Engineer: The target is a Pirin N-terminal domain-containing protein from Actinomycetes: MSDPDQTGVLAPDDGSLGPLLRVSDDRLAPGQGYGTHEHAAVDVVAVVLAGSLRHRWGDGAVMAAGDVAVLRAGTGLVHDECADDDGARVLQCYLRPADPTAPPGHEVHRAVAGPVDLGRPDAVLWVRRAAPGVPVEVPAGLLLQAGARTTAGRHDGGQVVPSEQVTLVLWQLETGRPAWALEQP

The starting binder is a nanobody: EVQLVESGGGLVQPGGSLRLSCAASGFLSIYNSLIGWVRRAPGKGEELVAYIHARLGVTWYADSVKGRFTISADISKNTAYLQMNSLRVEDTAVYYCARVRSVSESGGDYDYWGQGTLVTVSS

Here is the predicted structure of the unmutated complex.
Amino acid sequence: MSDPDQTGVLAPDDGSLGPLLRVSDDRLAPGQGYGTHEHAAVDVVAVVLAGSLRHRWGDGAVMAAGDVAVLRAGTGLVHDECADDDGARVLQCYLRPADPTAPPGHEVHRAVAGPVDLGRPDAVLWVRRAAPGVPVEVPAGLLLQAGARTTAGRHDGGQVVPSEQVTLVLWQLETGRPAWALEQP
Amino acid sequence: EVQLVESGGGLVQPGGSLRLSCAASGFLSIYNSLIGWVRRAPGKGEELVAYIHARLGVTWYADSVKGRFTISADISKNTAYLQMNSLRVEDTAVYYCARVRSVSESGGDYDYWGQGTLVTVSS
């Protein structure tokens, strides 16, 4: 199995970003995939930045640029993701599971231009694509700017004027742990 | 069972004010949910006018209402509000409270809806 070109963006290990554990900016050549693999007890939010990605689990799904996919691995699943003929670029965001005992699930939000409710009280995602020189009002939070490279930093809210075409990805995160995370054996 | 119940609509003159309420019941928490107000007017389709996530401190307003409408929440009553000031004839619509799953260029994706409350702005 060939490996995607994965560039680490964030990997806090101290709980400073609440449920957000890791962010990777991944580039897949045409037809390239991650290979069949297993997840359990993790939620993965994929922000498709370019191209398209096929998710092979259940009935399957195709995610195109501008889409946000939410994988909740729960008790466990085996799946694969592959780029189509144009390749893909995907911001892969890994979260502590909302519910590690739930059955696995996958949903796709199409052509996102604003908030995404992740079905959990500790994280809200906001996504907007922006052209160079065009101001965008962003909420306060952890702002990722995915242009040629992806950068991350705290933003107090307000206007952002990108110097290149970007996808703006903003996380609002709570650092408190859910009761199951404190009490699970 | 989950319910969203709107109230506070009515007839008002241009320039007037109304406050809409959205009371949630069942497992739906206004505090932990992304809640939006959506309006539908004859021949105009639906428009998301505002949303709030009270726990995370996120609010947003459509350009058509910015500066005139204010969304808020009273967590102890599990209720969201839309304060509508400086009302105009074009604000006439049925207003719905909804839980928002995601927002796109064409509007929102919602999984729970109230039954709506009519606002008529007329001389």
């Amino acid at each position: 199995m060939s490996d995607p070109d994965q560039t680490g963006v964030l990997a806090p290990d101290d709980g400073s970003l609440g449920p957000l554990l890791r962010v990777s900016d991944d580039r897949l050549a045409p037809g390239q995939g991650y290979g069949t693999h297993e997840h359990a007890a993790v939620d993965v939010v994929a922000v498709v930045l370019a191209g398209s990605l096929r998710h092979r689990w259940g009935d399957g799904a195709v995610m195109a640029a501008g889409d946000v996919a939410v994988l909740r691995a729960g008790t466990g699943l085996v799946h694969d993701e592959c780029a189509d003929d144009d390749g893909a670029r995907v911001l892969q965001c890994y979260l502590r599971p909302a519910d590690p005992t739930a059955p696995p699930g996958h949903e796709v939000h199409r052509a996102v231009a604003g908030p995404v409710d992740l079905g959990r009280p500790d994280a809200v995602l906001w996504v907007r694509r922006a052209a160079p020189g065009v101001p965008v009002e962003v909420p306060a939070g952890l702002l990722l700017q995915a242009g040629a490279r992806t950068t991350a930093g705290r933003h107090d809210g307000g206007q952002v004027v990108p110097s290149e075409q970007v996808t703006l990805v903003l996380w609002q995160l709570e650092t408190g742990r859910p009761a199951w995370a404190l009490e699970q054996p | 069972e989950v319910q969203l119940v709107e109230s506070g609509g009515g007839l008002v003159q241009p320039g007037g004010s109304l406050r809409l309420s959205c009371a949630a019941s069942g497992f739906l928490s206004i505090y932990n949910s992304l809640i939006g107000w959506v309006r539908r007017a004859p021949g105009k389709g639906e428009e998301l006018v505002a949303y709030i996530h009270a726990r995370l401190g996120v609010t947003w307003y459509a350009d058509s209402v910015k500066g005139r409408f204010t969304i808020s929440a009273d967590i102890s009553k599990n209720t969201a509000y839309l304060q509508m000031n400086s009302l105009r004839v074009e604000d006439t619509a049925v207003y719905y409270c909804a839980r928002v799953r995601s927002v796109s260029e064409s509007g929102g994706d919602y999984d729970y809806w109230g039954q709506g409350t009519l606002v008529t702005v007329s001389s």

Where do they meet?

Analyst: All structures and outcomes here are computational estimates, not measurements. With each chain numbered sequentially, the site covers target strands and loops around Glu107 to Trp126 and Gln172 to Glu174. The binder's CDR3 pairs with the target backbone between Ala113 and Asp117, CDR2 lies over target Val124 and Gln172, and CDR1 reaches target Pro115 and Pro121.

Engineer: Is the binder substitution V58I a downgrade from the starting design?

Analyst: No, it is predicted to be essentially a lateral move. The pose shifts, and this longer CDR2 side chain trades target Gln172 for Pro115 and Pro139. The start remains the running best.

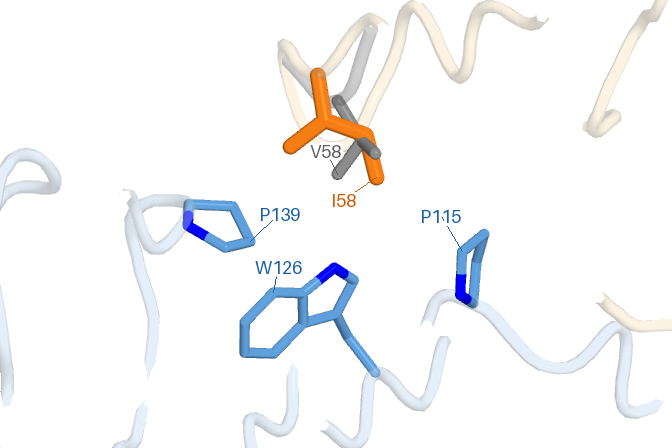
V58I near target Pro115, Trp126 and Pro139, with the old binder laid onto the new pose (old side chain gray, new orange, target residues blue). Throughout, dashed lines are the polar contacts of just the one model drawn; some don't hold up in repeat predictions, and the text doesn't count them.

Engineer: Is the mutant with L34Y, V103I and E105W an improvement?

Analyst: No, a large predicted step backward. In CDR1, Tyr34 hydrogen-bonds to the backbone of target Leu125 but leaves Asp117. CDR3's Ile103 keeps its backbone bonds, and Trp105 still rests on target Ala113. Added bulk may fit poorly, but no single substitution can be blamed.

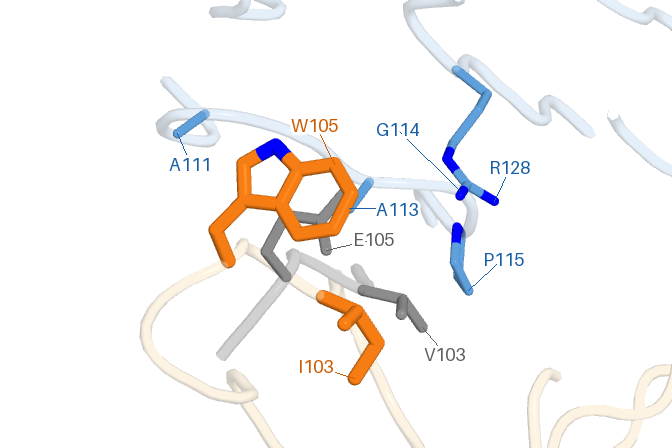
V103I and E105W near target Ala113, Gly114 and Pro115.

Engineer: Are L34F, Y51R and E105R together bad news for binding?

Analyst: Yes, very bad news in the prediction. The original side chains cover target Pro115, Asp117 and Ala113, while the mutant has no reliable placement, so its contacts cannot explain the loss.

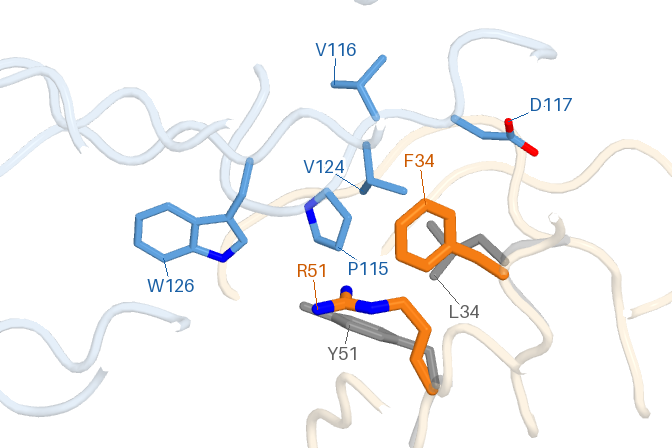
L34F and Y51R laid onto the earlier pose, near target Pro115, Asp117 and Trp126.

Engineer: What verdict would you give V58Y with V100H and R101N?

Analyst: Unfavourable; predicted binding falls sharply. Binder Arg101 forms a salt bridge with target Glu107, which neutral asparagine cannot replace. That may contribute, but the pose is uncertain and two other residues also change.

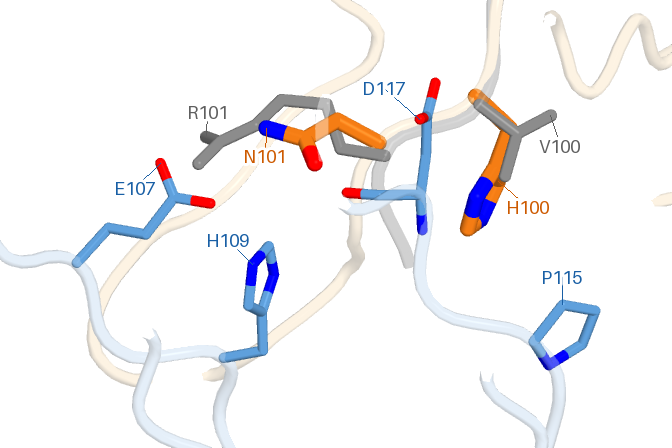
R101N and V100H laid onto the earlier pose, near target Glu107, His109 and Asp117.

Engineer: True or false: V100N alone boosts affinity.

Analyst: False; predicted affinity drops steeply. Binder Val100 only grazes target Asp117, and the mutant has no dependable pose. Contacts don't explain this, though valine may help hold CDR3 in shape.

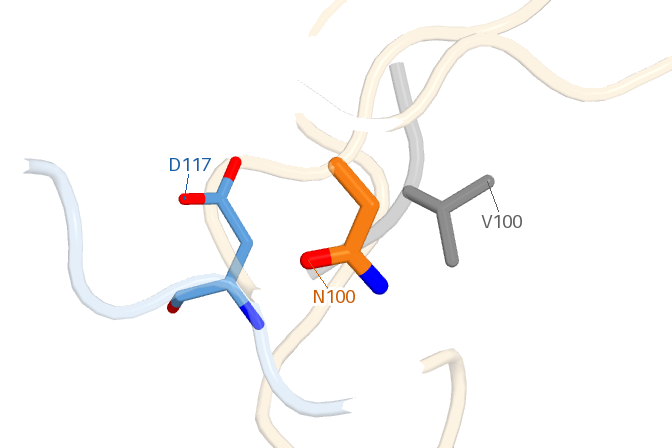
V100N laid onto the earlier pose, near target Asp117.

Engineer: Does combining V58L, V100N and R101T leave binding intact?

Analyst: No, it severely impairs modelled binding. The pose moves, putting binder Leu58 against target Pro115, Trp126 and Pro139. Binder Thr101 keeps the backbone bond to target Asp117 but lacks the salt bridge to Glu107. Since V100N is damaging alone, the bridge's share is unclear.

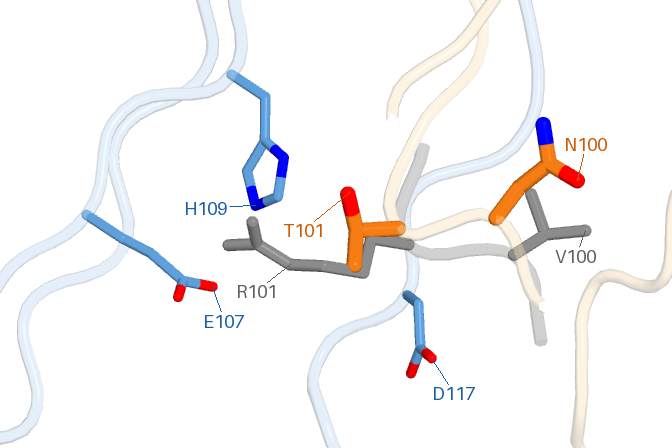
R101T and V100N near target Glu107, His109 and Asp117.

Engineer: Should L56E count as a downgrade?

Analyst: Yes, a large predicted downgrade. CDR2's Leu56 nestles against target Ala123, Val124, Gln172 and Glu174. Glutamate retains only part of that packing and brings a negative charge close to target Glu174, so repulsion and lost nonpolar contact are likely causes.

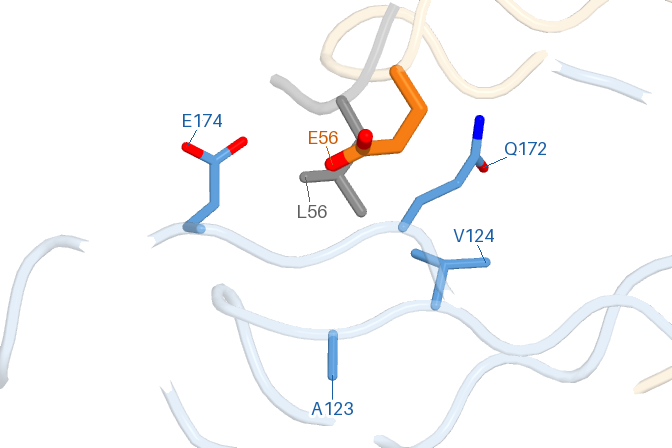
L56E near target Ala123, Val124, Gln172 and Glu174.

Engineer: Does S106D improve on the running best?

Analyst: Yes, it is a predicted improvement and becomes the running best. Neither serine nor aspartate at this CDR3 position touches the target steadily, so the effect is presumably indirect. Elsewhere, binder Tyr51 gains packing with target Trp126 and a hydrogen bond to Gln172, while binder Trp60 bonds to the backbone of target Glu137.

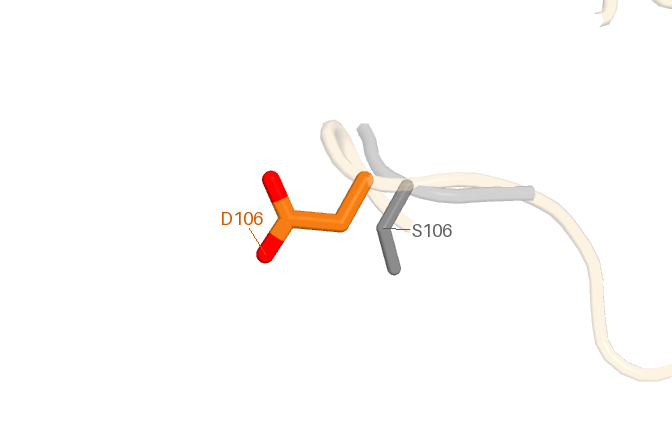
S106D, with no target residue close enough to draw.

Engineer: Is adding H53F bad news?

Analyst: No, neither good nor bad in the prediction. Either ring at this CDR2 position sits against target Pro121 and Val124, suggesting that histidine's polar atoms are dispensable. The substitution is not kept here.

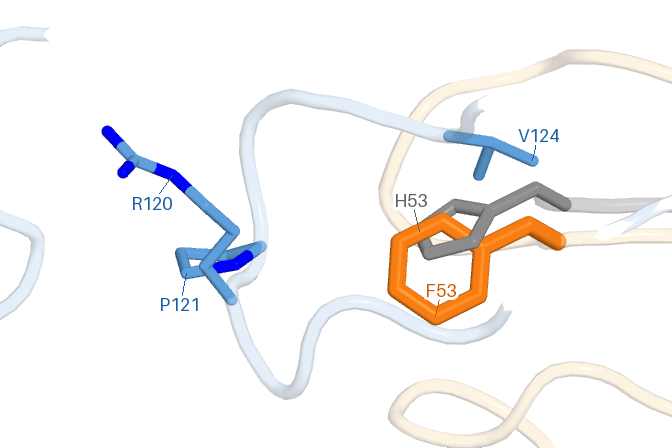
H53F near target Arg120, Pro121 and Val124.

Engineer: What is the verdict on Y51V, T59Y and S104L together?

Analyst: Neutral; computed binding is about flat, and the running best stands. Binder Val51 gives up tyrosine's contacts with target Pro115, Trp126 and Gln172, and binder Tyr59 makes no lasting contact. Binder Leu104 meets target Val112 instead of Ala111. Gains may offset losses, or those tyrosine contacts may matter little.

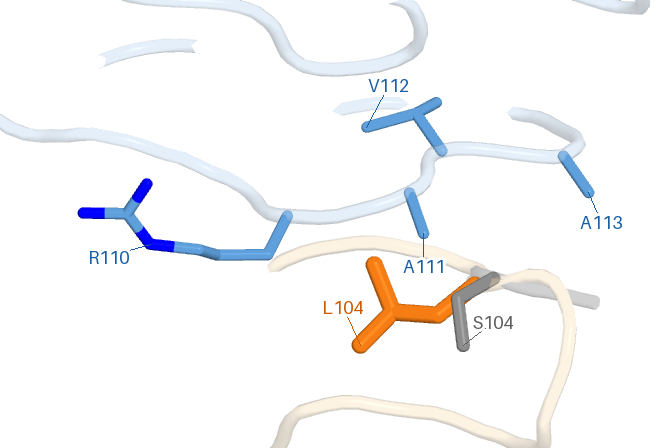
S104L near target Ala111 and Val112.

Engineer: True or false: Y51E raises affinity.

Analyst: False; expected affinity falls a long way. Glutamate at this CDR2 position also loses tyrosine's contacts, and the pose shifts. Since the valine-bearing mutant tolerates that loss, a charge near the nonpolar target Pro115 and Trp126 may be the trouble, although valine's companion substitutions cloud the comparison.

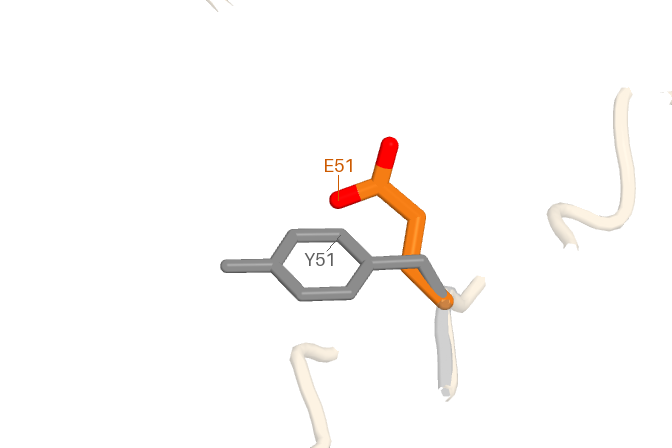
Y51E, with the old binder laid onto the new pose and no target residue close enough to draw.

Engineer: Does the mutant with H53F, V58I and S104G leave binding intact?

Analyst: Yes, and it improves predicted binding, so all three join S106D in the running best. Binder Phe53 stays against target Pro121 and Val124, while binder Ile58 reaches target Val124 as well as Gln172. Binder Gly104 only brushes the target loop where serine rested on Ala111, and binder Leu34 gains a backbone hydrogen bond to target Asp117. H53F and V58I each look neutral alone, and S104G is never isolated, so the credit belongs to the combination.

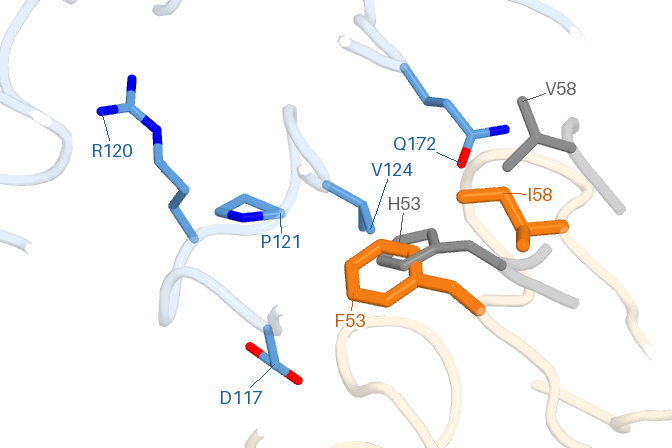
H53F and V58I near target Pro121, Val124 and Gln172.

Engineer: Is R55G a downgrade from that running best?

Analyst: No, the prediction is a sideways move, and it is not carried forward. CDR2 loses arginine's contact with target Pro121 and its salt bridge to Glu174. Binder Tyr31 now meets that proline, and binder Arg99 forms a salt bridge with target Asp117, which may compensate.

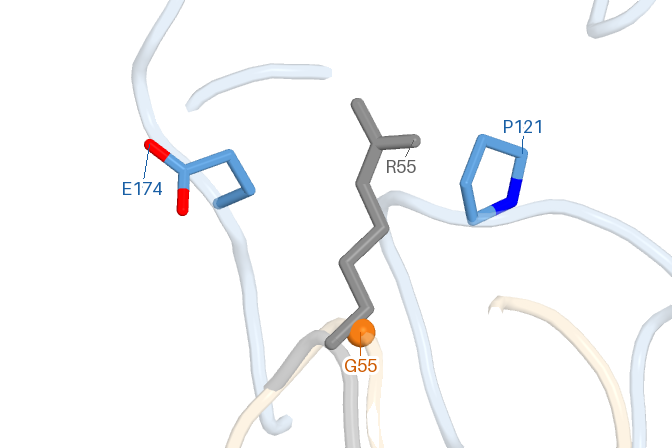
R55G near target Pro121 and Glu174.

Engineer: Is R55Y with I58L and S102M an improvement?

Analyst: No, modelled binding takes a long step backward. Binder Tyr55 lacks the salt bridge to target Glu174, and binder Leu58 adds contact with target Pro139. In CDR3, Met102 reaches target Val112 but forfeits serine's hydrogen bond to His109. Because Arg55 appears replaceable, losing the small polar serine is a plausible but unproven cause.

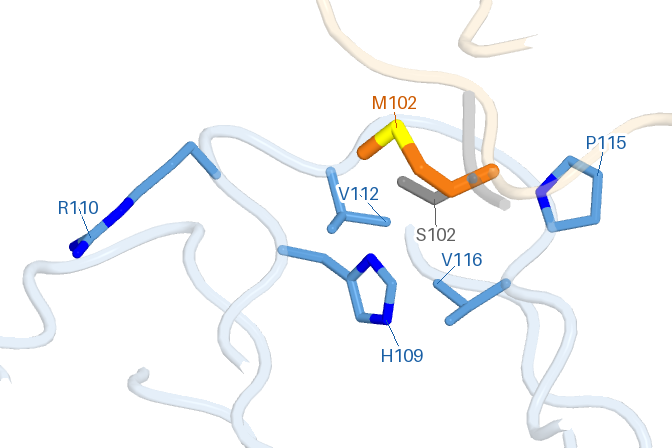
S102M near target His109, Val112 and Val116.

Engineer: Are F53H, R55K and V103A together bad news?

Analyst: Yes, predicted binding is far weaker. Binder His53 loses target Pro121, while binder Lys55 preserves arginine's contacts. Binder Ala103 keeps backbone bonds to target Ala113 and Pro115 but loses the one to Gly114, and binder Glu105 loses its backbone bond to target Ala111. Valine favors extended strands more than alanine does, so CDR3's pairing may loosen, but the substitutions cannot be separated.

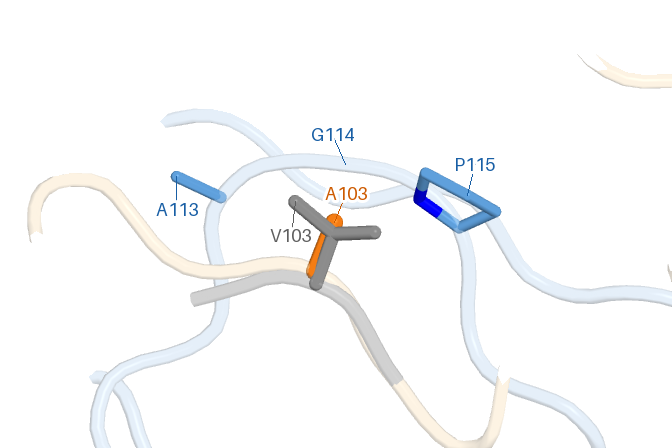
V103A near target Ala113, Gly114 and Pro115.

Engineer: Which design is best overall?

Analyst: The one carrying H53F, V58I, S104G and S106D, which has a confidently modelled interface and is predicted to bind far better than the start: EVQLVESGGGLVQPGGSLRLSCAASGFLSIYNSLIGWVRRAPGKGEELVAYIFARLGITWYADSVKGRFTISADISKNTAYLQMNSLRVEDTAVYYCARVRSVGEDGGDYDYWGQGTLVTVSS

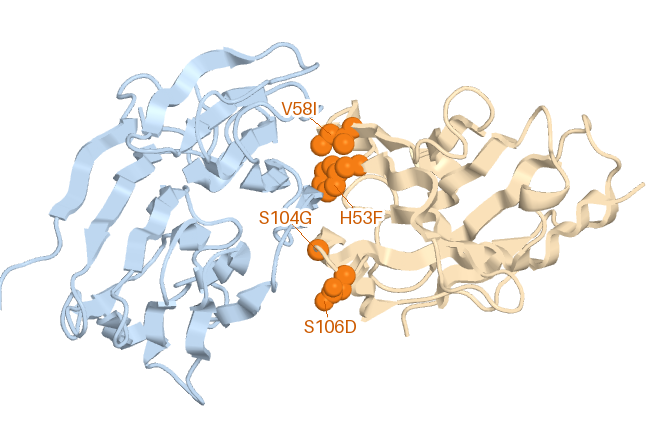
The final complex, with the target pale blue, the binder pale orange and side chains that differ from the start as orange spheres.

Engineer: What does this target want from a binder?

Analyst: The predictions favor a CDR3 that pairs backbone to backbone along target Ala111 to Asp117. That loop keeps Val100 and Val103, with Arg101 opposite target Glu107 and a small hydrogen-bonding Ser102 at target His109. Binder Asp106 seems to help indirectly.

In CDR2, they favor nonpolar Phe53, Leu56 and Ile58 around target Val124, with the gain from Phe53 and Ile58 seen only alongside binder Gly104. Binder position 55 can do without its side chain. They argue against glutamate at binder positions 51 or 56 and asparagine at 100. Less certainly, because those changes come only in combinations, they discourage aromatic residues at binder position 34 and replacements at 101 to 103.